Client: A lysine on one of the target's helices meets both charged and greasy side chains of my nanobody. The target is an anti-sigma factor antagonist from Succinatimonas.

Target sequence: MKITPENFEKYTILTVEGRVDATTAETFYTQTAEFLEKDNKPLLLDFSNLEYISSAGLRSVLKIAKNCQTKHLFFACFALQKPVADVFKFSGFNTIIKIFADKDSAIASLTC

Starting nanobody: EVQLVESGGGLVQAGGSLRLSCVASGIGGGLDAFAWYRQPPGNERDWVATIFLDILAYADSVKGRFTVSRDNAKNTLYLQMNSLEPEDTATYYCWDILRDIWGQGTLVTVSS

Here is the predicted structure of the unmutated complex.
Amino acid sequence: MKITPENFEKYTILTVEGRVDATTAETFYTQTAEFLEKDNKPLLLDFSNLEYISSAGLRSVLKIAKNCQTKHLFFACFALQKPVADVFKFSGFNTIIKIFADKDSAIASLTC
Amino acid sequence: EVQLVESGGGLVQAGGSLRLSCVASGIGGGLDAFAWYRQPPGNERDWVATIFLDILAYADSVKGRFTVSRDNAKNTLYLQMNSLEPEDTATYYCWDILRDIWGQGTLVTVSS
């Protein structure tokens, strides 16, 4: 699992690659939380290269979402591959986490 | 330590109603991220409903019939189940999503 940050003036994009499973979910959370603490800006997760997410990974996403809510910061995910999107849908997380089809849609939502 | 105890299950005729309770002990404050799951006899656990912050989400099979709510003063999560059908027969579990803690479950049997 690899996280690549892109720090923009008004938001941060984190590209998440590989797998967020029981062995990587804590690392995913702690690295993401570290960027959120440093930047204190709207946070977007690029899931275009995320191949797999477990229930532990979903809980980490929810922790990040709660942290953003506490800080009054926008949070969303985008570009989910079908297997990952299905995990979100089956658990109902797609109704509680903002999800966009692509990067442009997610960025556009920040300005509306 | 956090513990979840479900109650309110029992035998009810089709068309009837039940209210399940999930009392959370050892939590310091919020029922911010909790879910109800159910496990029908001989099957896996299925998602029923979620409370996350101000968002309420429901599985399609229970929309319009079930309502999830919380009372933060009593540290209690509720599931109001109306218009019950035999297919709703299951052991119902509450889940503290962020702490990954499950209750022991309460059995609901819906007879025709």

Consultant: That is K66, numbering each chain sequentially rather than by an antibody scheme. It forms a salt bridge with binder D32, in a mostly helical site that includes target R59, L62 and I96. All structures and outcomes here are computed, with no laboratory measurement behind them.

Client: Take L to E at position 98 in CDR3, where leucine rests against target L62 and K63. Does the binder become less sticky?

Consultant: No, it is predicted to become stickier, and this variant becomes the baseline. E98 lies against target K66 and forms a salt bridge with it, while binder A33 gains contact with L62. A negative charge probably suits this lysine-rich edge better than leucine does.

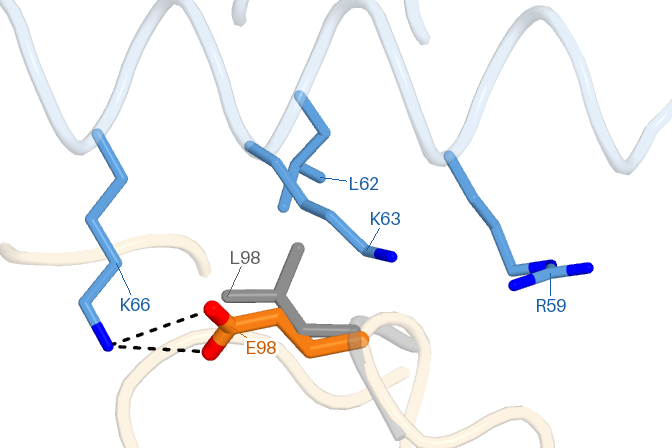
L to E at position 98 near target R59, L62, K63 and K66, with the old side chain gray, the new one orange and target residues blue. Dashes in these pictures mark polar contacts in a single prediction; only those that persist from model to model count as bonds in the text.

Client: Binder A33 in CDR1 now touches target L62. Is A to S at position 33 worth keeping?

Consultant: Not especially; predicted binding barely changes, so alanine stays. Serine only grazes target L62 and K66. Binder E98 shifts its packing from K66 to L62 and K63, and binder L53 picks up K66, so losses and gains may cancel.

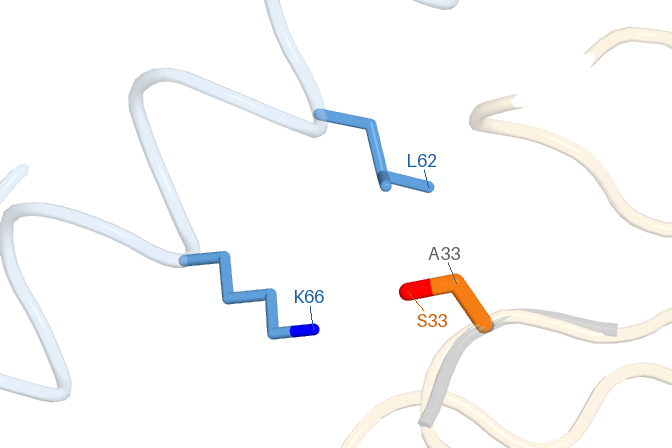
A to S at position 33, with target L62 and K66.

Client: F52 in CDR2 nestles among target L62, A65, K66 and I96. Does F to Y at position 52 make a stronger or weaker binder than the baseline?

Consultant: Much weaker, by prediction. Tyrosine keeps L62 and I96 and hydrogen-bonds to the backbone of K66, but loses its packing against A65 and K66. Binder D32, A33 and I55 also lose packing. Accommodating the hydroxyl seems to disturb a close, largely nonpolar fit.

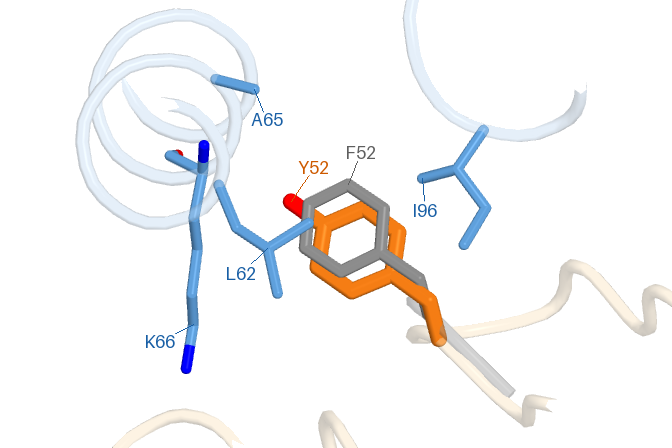
F to Y at position 52, with target L62, A65, K66 and I96.

Client: E98 both leans on target K66 and pairs with its charge. With E to D at position 98, is binding going to be worse?

Consultant: Yes, far worse in the prediction. Aspartate keeps the salt bridge but no longer lies against K66, and binder A33 loses L62. Charge alone appears insufficient; glutamate's extra carbon probably lets it pack and pair at once.

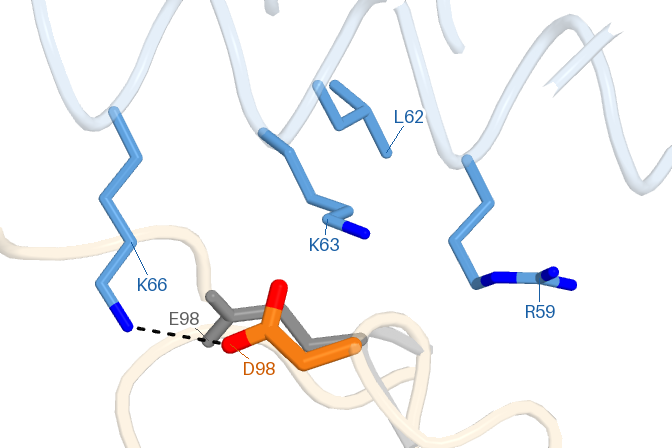
E to D at position 98, with target R59, L62, K63 and K66.

Client: I97 in CDR3 sits against target L62. Does I to L at position 97 gain or lose affinity?

Consultant: It loses a great deal of predicted affinity. Leucine keeps L62 and reaches target F93, and binder Y37 gains a hydrogen bond to the backbone of target S91. However, binder W95 comes off R59, I55 off I96, and E98 stops packing on K66. Moving the side chain's branch point apparently unsettles the wider interface.

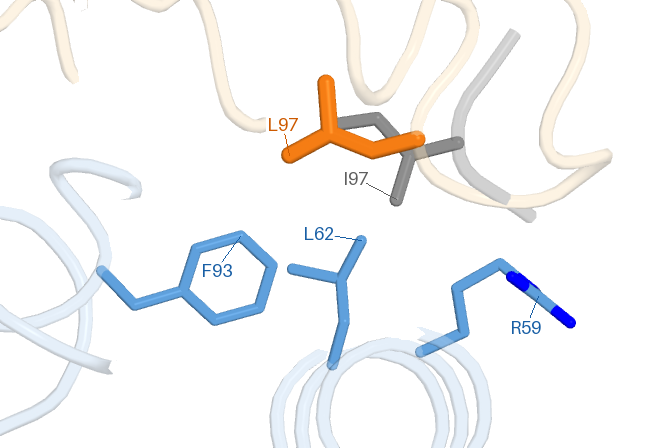
I to L at position 97, with target R59, L62 and F93.

Client: How does E to Y at position 98, replacing the glutamate paired with target K66, affect binding?

Consultant: It sharply erodes predicted binding. Tyrosine spreads across target L62, K63 and K66, but the salt bridge is gone, and binder D32 and A33 lose packing. Broader contact seems a poor substitute for a well-placed charge.

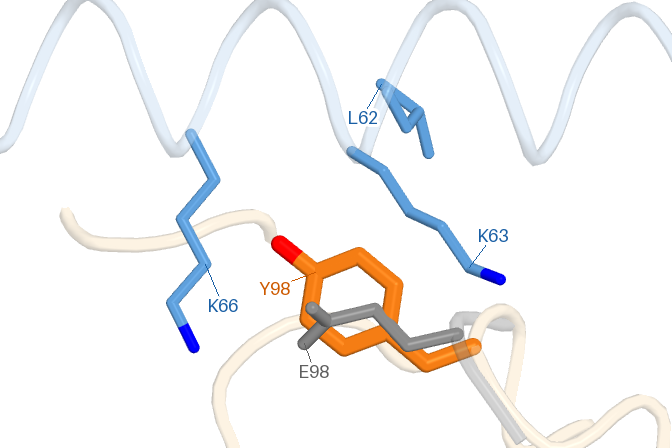
E to Y at position 98, with target L62, K63 and K66.

Client: F to G at position 52 removes the ring lying among target L62, A65, K66 and I96. Is the binder less sticky?

Consultant: Yes, it is predicted to be far less sticky. No reliable bound arrangement emerges, so there are no new contacts to describe. Glycine presumably leaves that nonpolar patch uncovered and makes the loop more flexible.

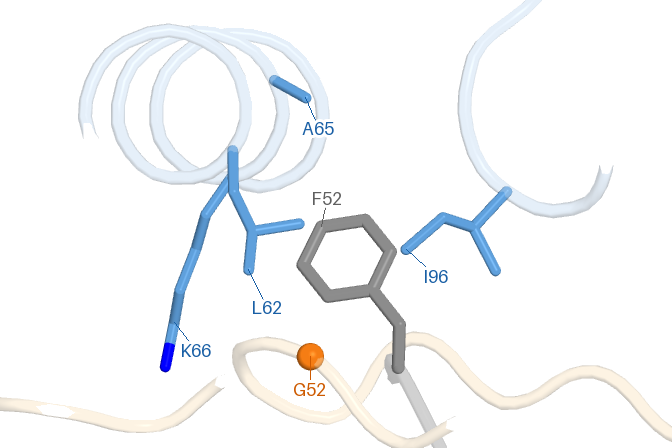
F to G at position 52, with target L62, A65, K66 and I96.

Client: Would F to I at position 52, putting a branched hydrocarbon on that same patch, be worth adopting?

Consultant: No, predicted binding declines steeply. Again the binder cannot be placed with confidence, so contacts offer no explanation. My inference is that the patch needs the ring's size and flat shape as well as its greasiness.

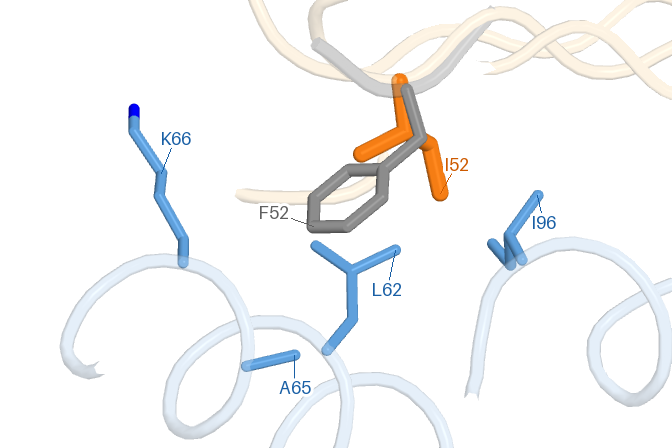
F to I at position 52, with the variant laid onto the earlier design's pose beside target L62, A65, K66 and I96.

Client: I55 in CDR2 rests on target I96. Is the variant with I to T at position 55 stronger or weaker?

Consultant: Stronger, as modelled, and it becomes the baseline. Threonine only brushes target T95 and I96, while binder L53 gains contact with K66. The contacts do not fully explain the gain; a smaller, more polar residue may let the loop settle more comfortably.

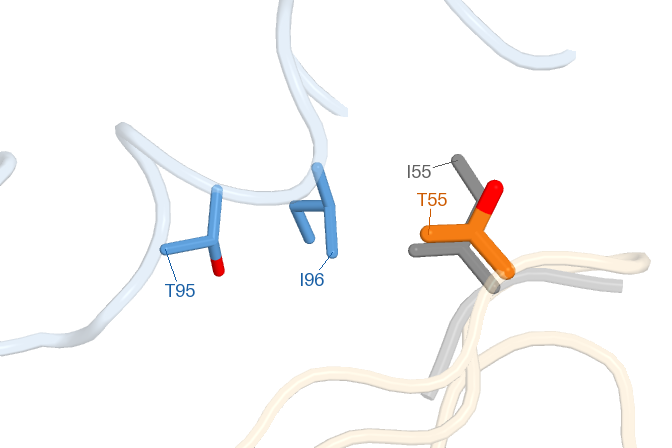
I to T at position 55, with target T95 and I96.

Client: Nearby in CDR2, A57 hardly touches target T95 and I96. Is A to G at position 57 going to bind worse?

Consultant: No, it is expected to bind better, so glycine joins E98 and T55 in the baseline. G57 just grazes target T95. No new contact accounts for this, though removing the methyl group may give room or backbone freedom beside the target.

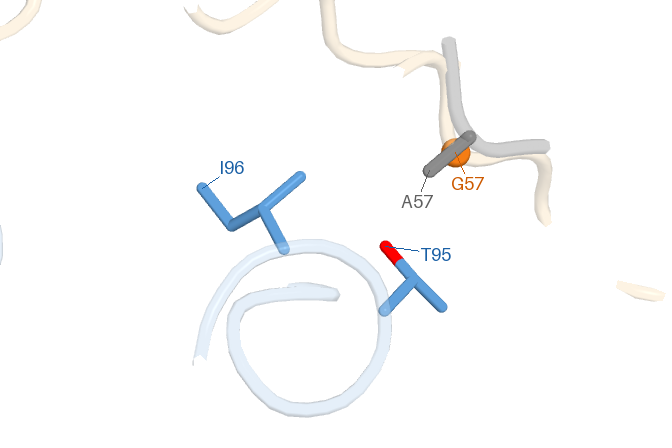
A to G at position 57, with target T95 and I96.

Client: In this baseline, E98 contacts target L62 and K66 and keeps its salt bridge. Does E to Q at position 98 gain or lose affinity?

Consultant: It loses heavily in computed affinity. Glutamine has no salt bridge and makes only glancing contact with target K63 and K66. Since it is nearly glutamate's size, the charge is probably what matters here. Together with aspartate, it suggests that both charge and reach are needed.

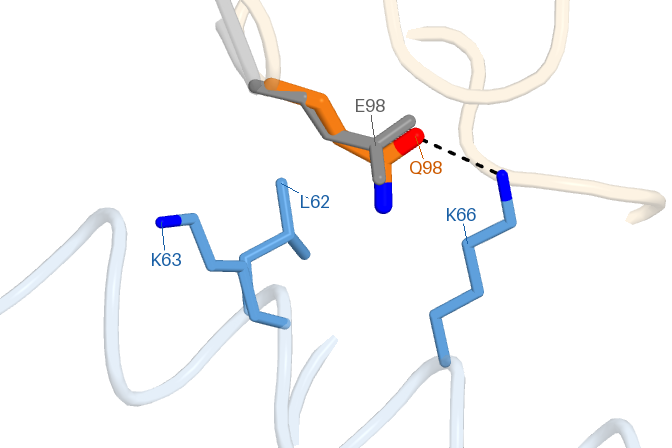
E to Q at position 98, with target L62, K63 and K66.

Client: F52 still covers target L62, A65, K66 and I96. What does F to V at position 52 do to binding?

Consultant: It greatly weakens predicted binding. Valine holds on to L62 and I96 but misses A65 and K66, and binder A33 loses L62. It is probably too small to span the patch that phenylalanine covers.

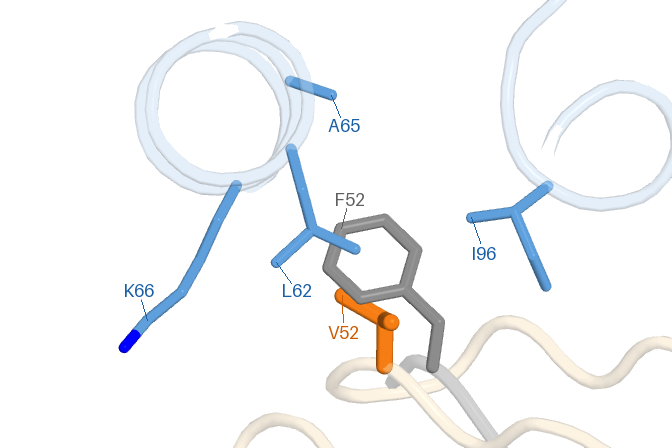
F to V at position 52, with target L62, A65, K66 and I96.

Client: D100 in CDR3 lies against target R59 and forms a salt bridge with it. With D to T at position 100, is the binder less sticky?

Consultant: Yes, much less sticky by prediction, and no dependable bound structure results. Neutral threonine cannot form that salt bridge, which is a plausible cause, though there are no contacts to confirm it.

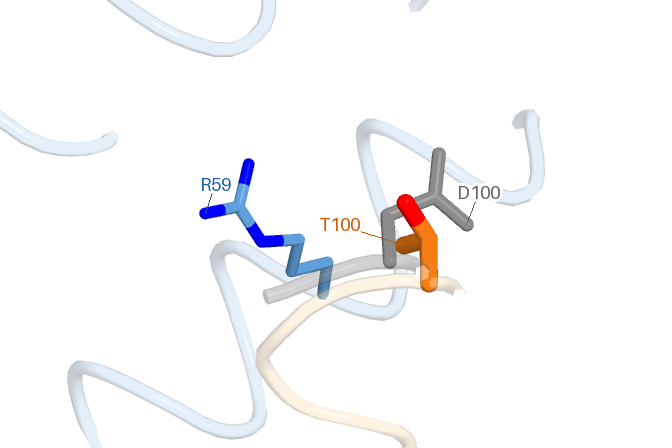
D to T at position 100, with target R59.

Client: Is D to G at position 100, removing the side chain that pairs with target R59, worth keeping?

Consultant: No, modelled binding falls a long way. Glycine scarcely touches R59, and binder W95 and I97 lose that arginine too. I97 picks up target F93, while binder A33 loses L62. The aspartate may hold R59 where its CDR3 neighbours can pack against it.

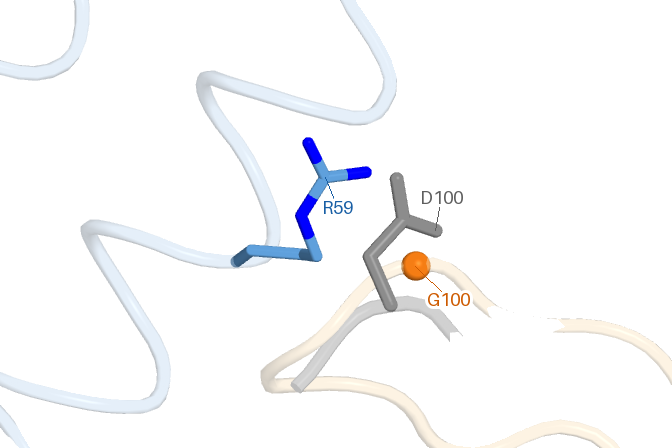
D to G at position 100, with target R59.

Client: G57 only skims target T95. Does G to D at position 57 give a stronger or weaker binder?

Consultant: A far weaker one, computationally. Aspartate also only skims T95, but contacts shift around it. Binder T50 gains a hydrogen bond to T95 and F52 reaches target Q69, while framework W47 loses target S91 and G92, and binder T55 loses I96. With glycine also favored over alanine, I infer that a side chain here is hard to accommodate.

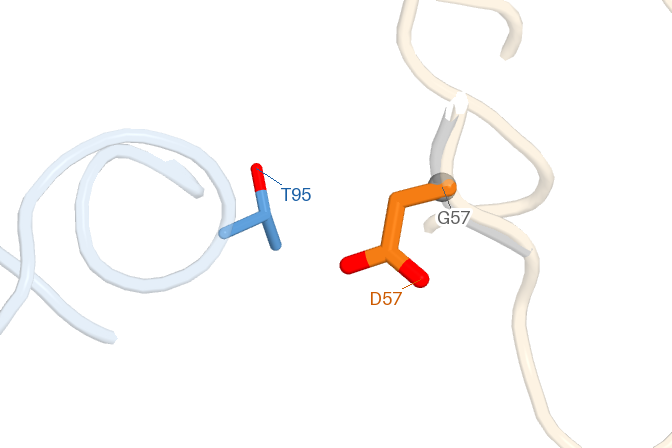
G to D at position 57, with the old binder laid onto the new pose beside target T95.

Client: I97 currently contacts target R59 and L62. With I to Y at position 97, is binding going to be worse?

Consultant: Yes, it is predicted to be much worse. Tyrosine keeps L62, reaches target F93 and hydrogen-bonds to the backbone of S91, but gives up R59. As with leucine, reaching F93 brings no net benefit, suggesting that isoleucine's compact shape fits this spot better.

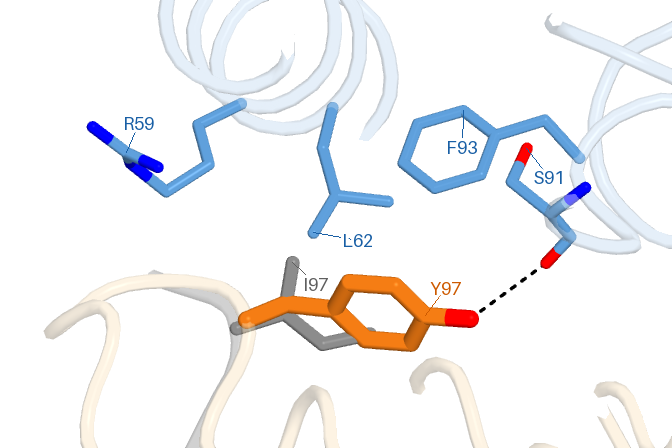
I to Y at position 97, with target R59, L62, S91 and F93.

Client: Which design comes out best overall?

Consultant: The one carrying L to E at position 98, I to T at position 55 and A to G at position 57. It is predicted to bind far better than the start, with a confidently modelled interface.

Final sequence: EVQLVESGGGLVQAGGSLRLSCVASGIGGGLDAFAWYRQPPGNERDWVATIFLDTLGYADSVKGRFTVSRDNAKNTLYLQMNSLEPEDTATYYCWDIERDIWGQGTLVTVSS

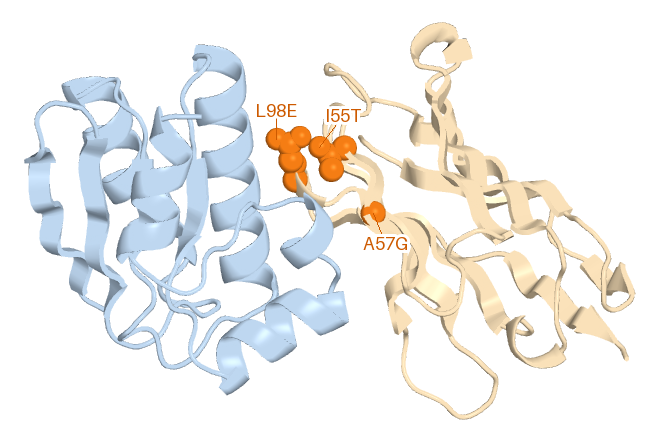
The whole final complex, with the target pale blue, the binder pale orange and side chains that differ from the start as orange spheres.

Client: So what does this target want from a binder?

Consultant: The predictions favor a nonpolar center flanked by acidic residues. Phenylalanine at binder position 52 covers target L62, A65, K66 and I96, and isoleucine at 97 fits against R59 and L62. Glutamate at 98 has the charge and reach for K66, while aspartate at 100 pairs with R59. Binder D32, W47, L53 and W95 also make contacts, though their importance is untested.

Near target T95 and I96, the predictions favor smaller residues, threonine at 55 and glycine at 57, while position 33 accepts alanine or serine. They argue against removing the charge at 98 or 100, shortening 98, altering the ring at 52, using leucine or tyrosine at 97, or putting aspartate at 57. Every variant that adds a hydrogen bond also gives up packing and is predicted to bind worse, so preserving the existing fit comes first.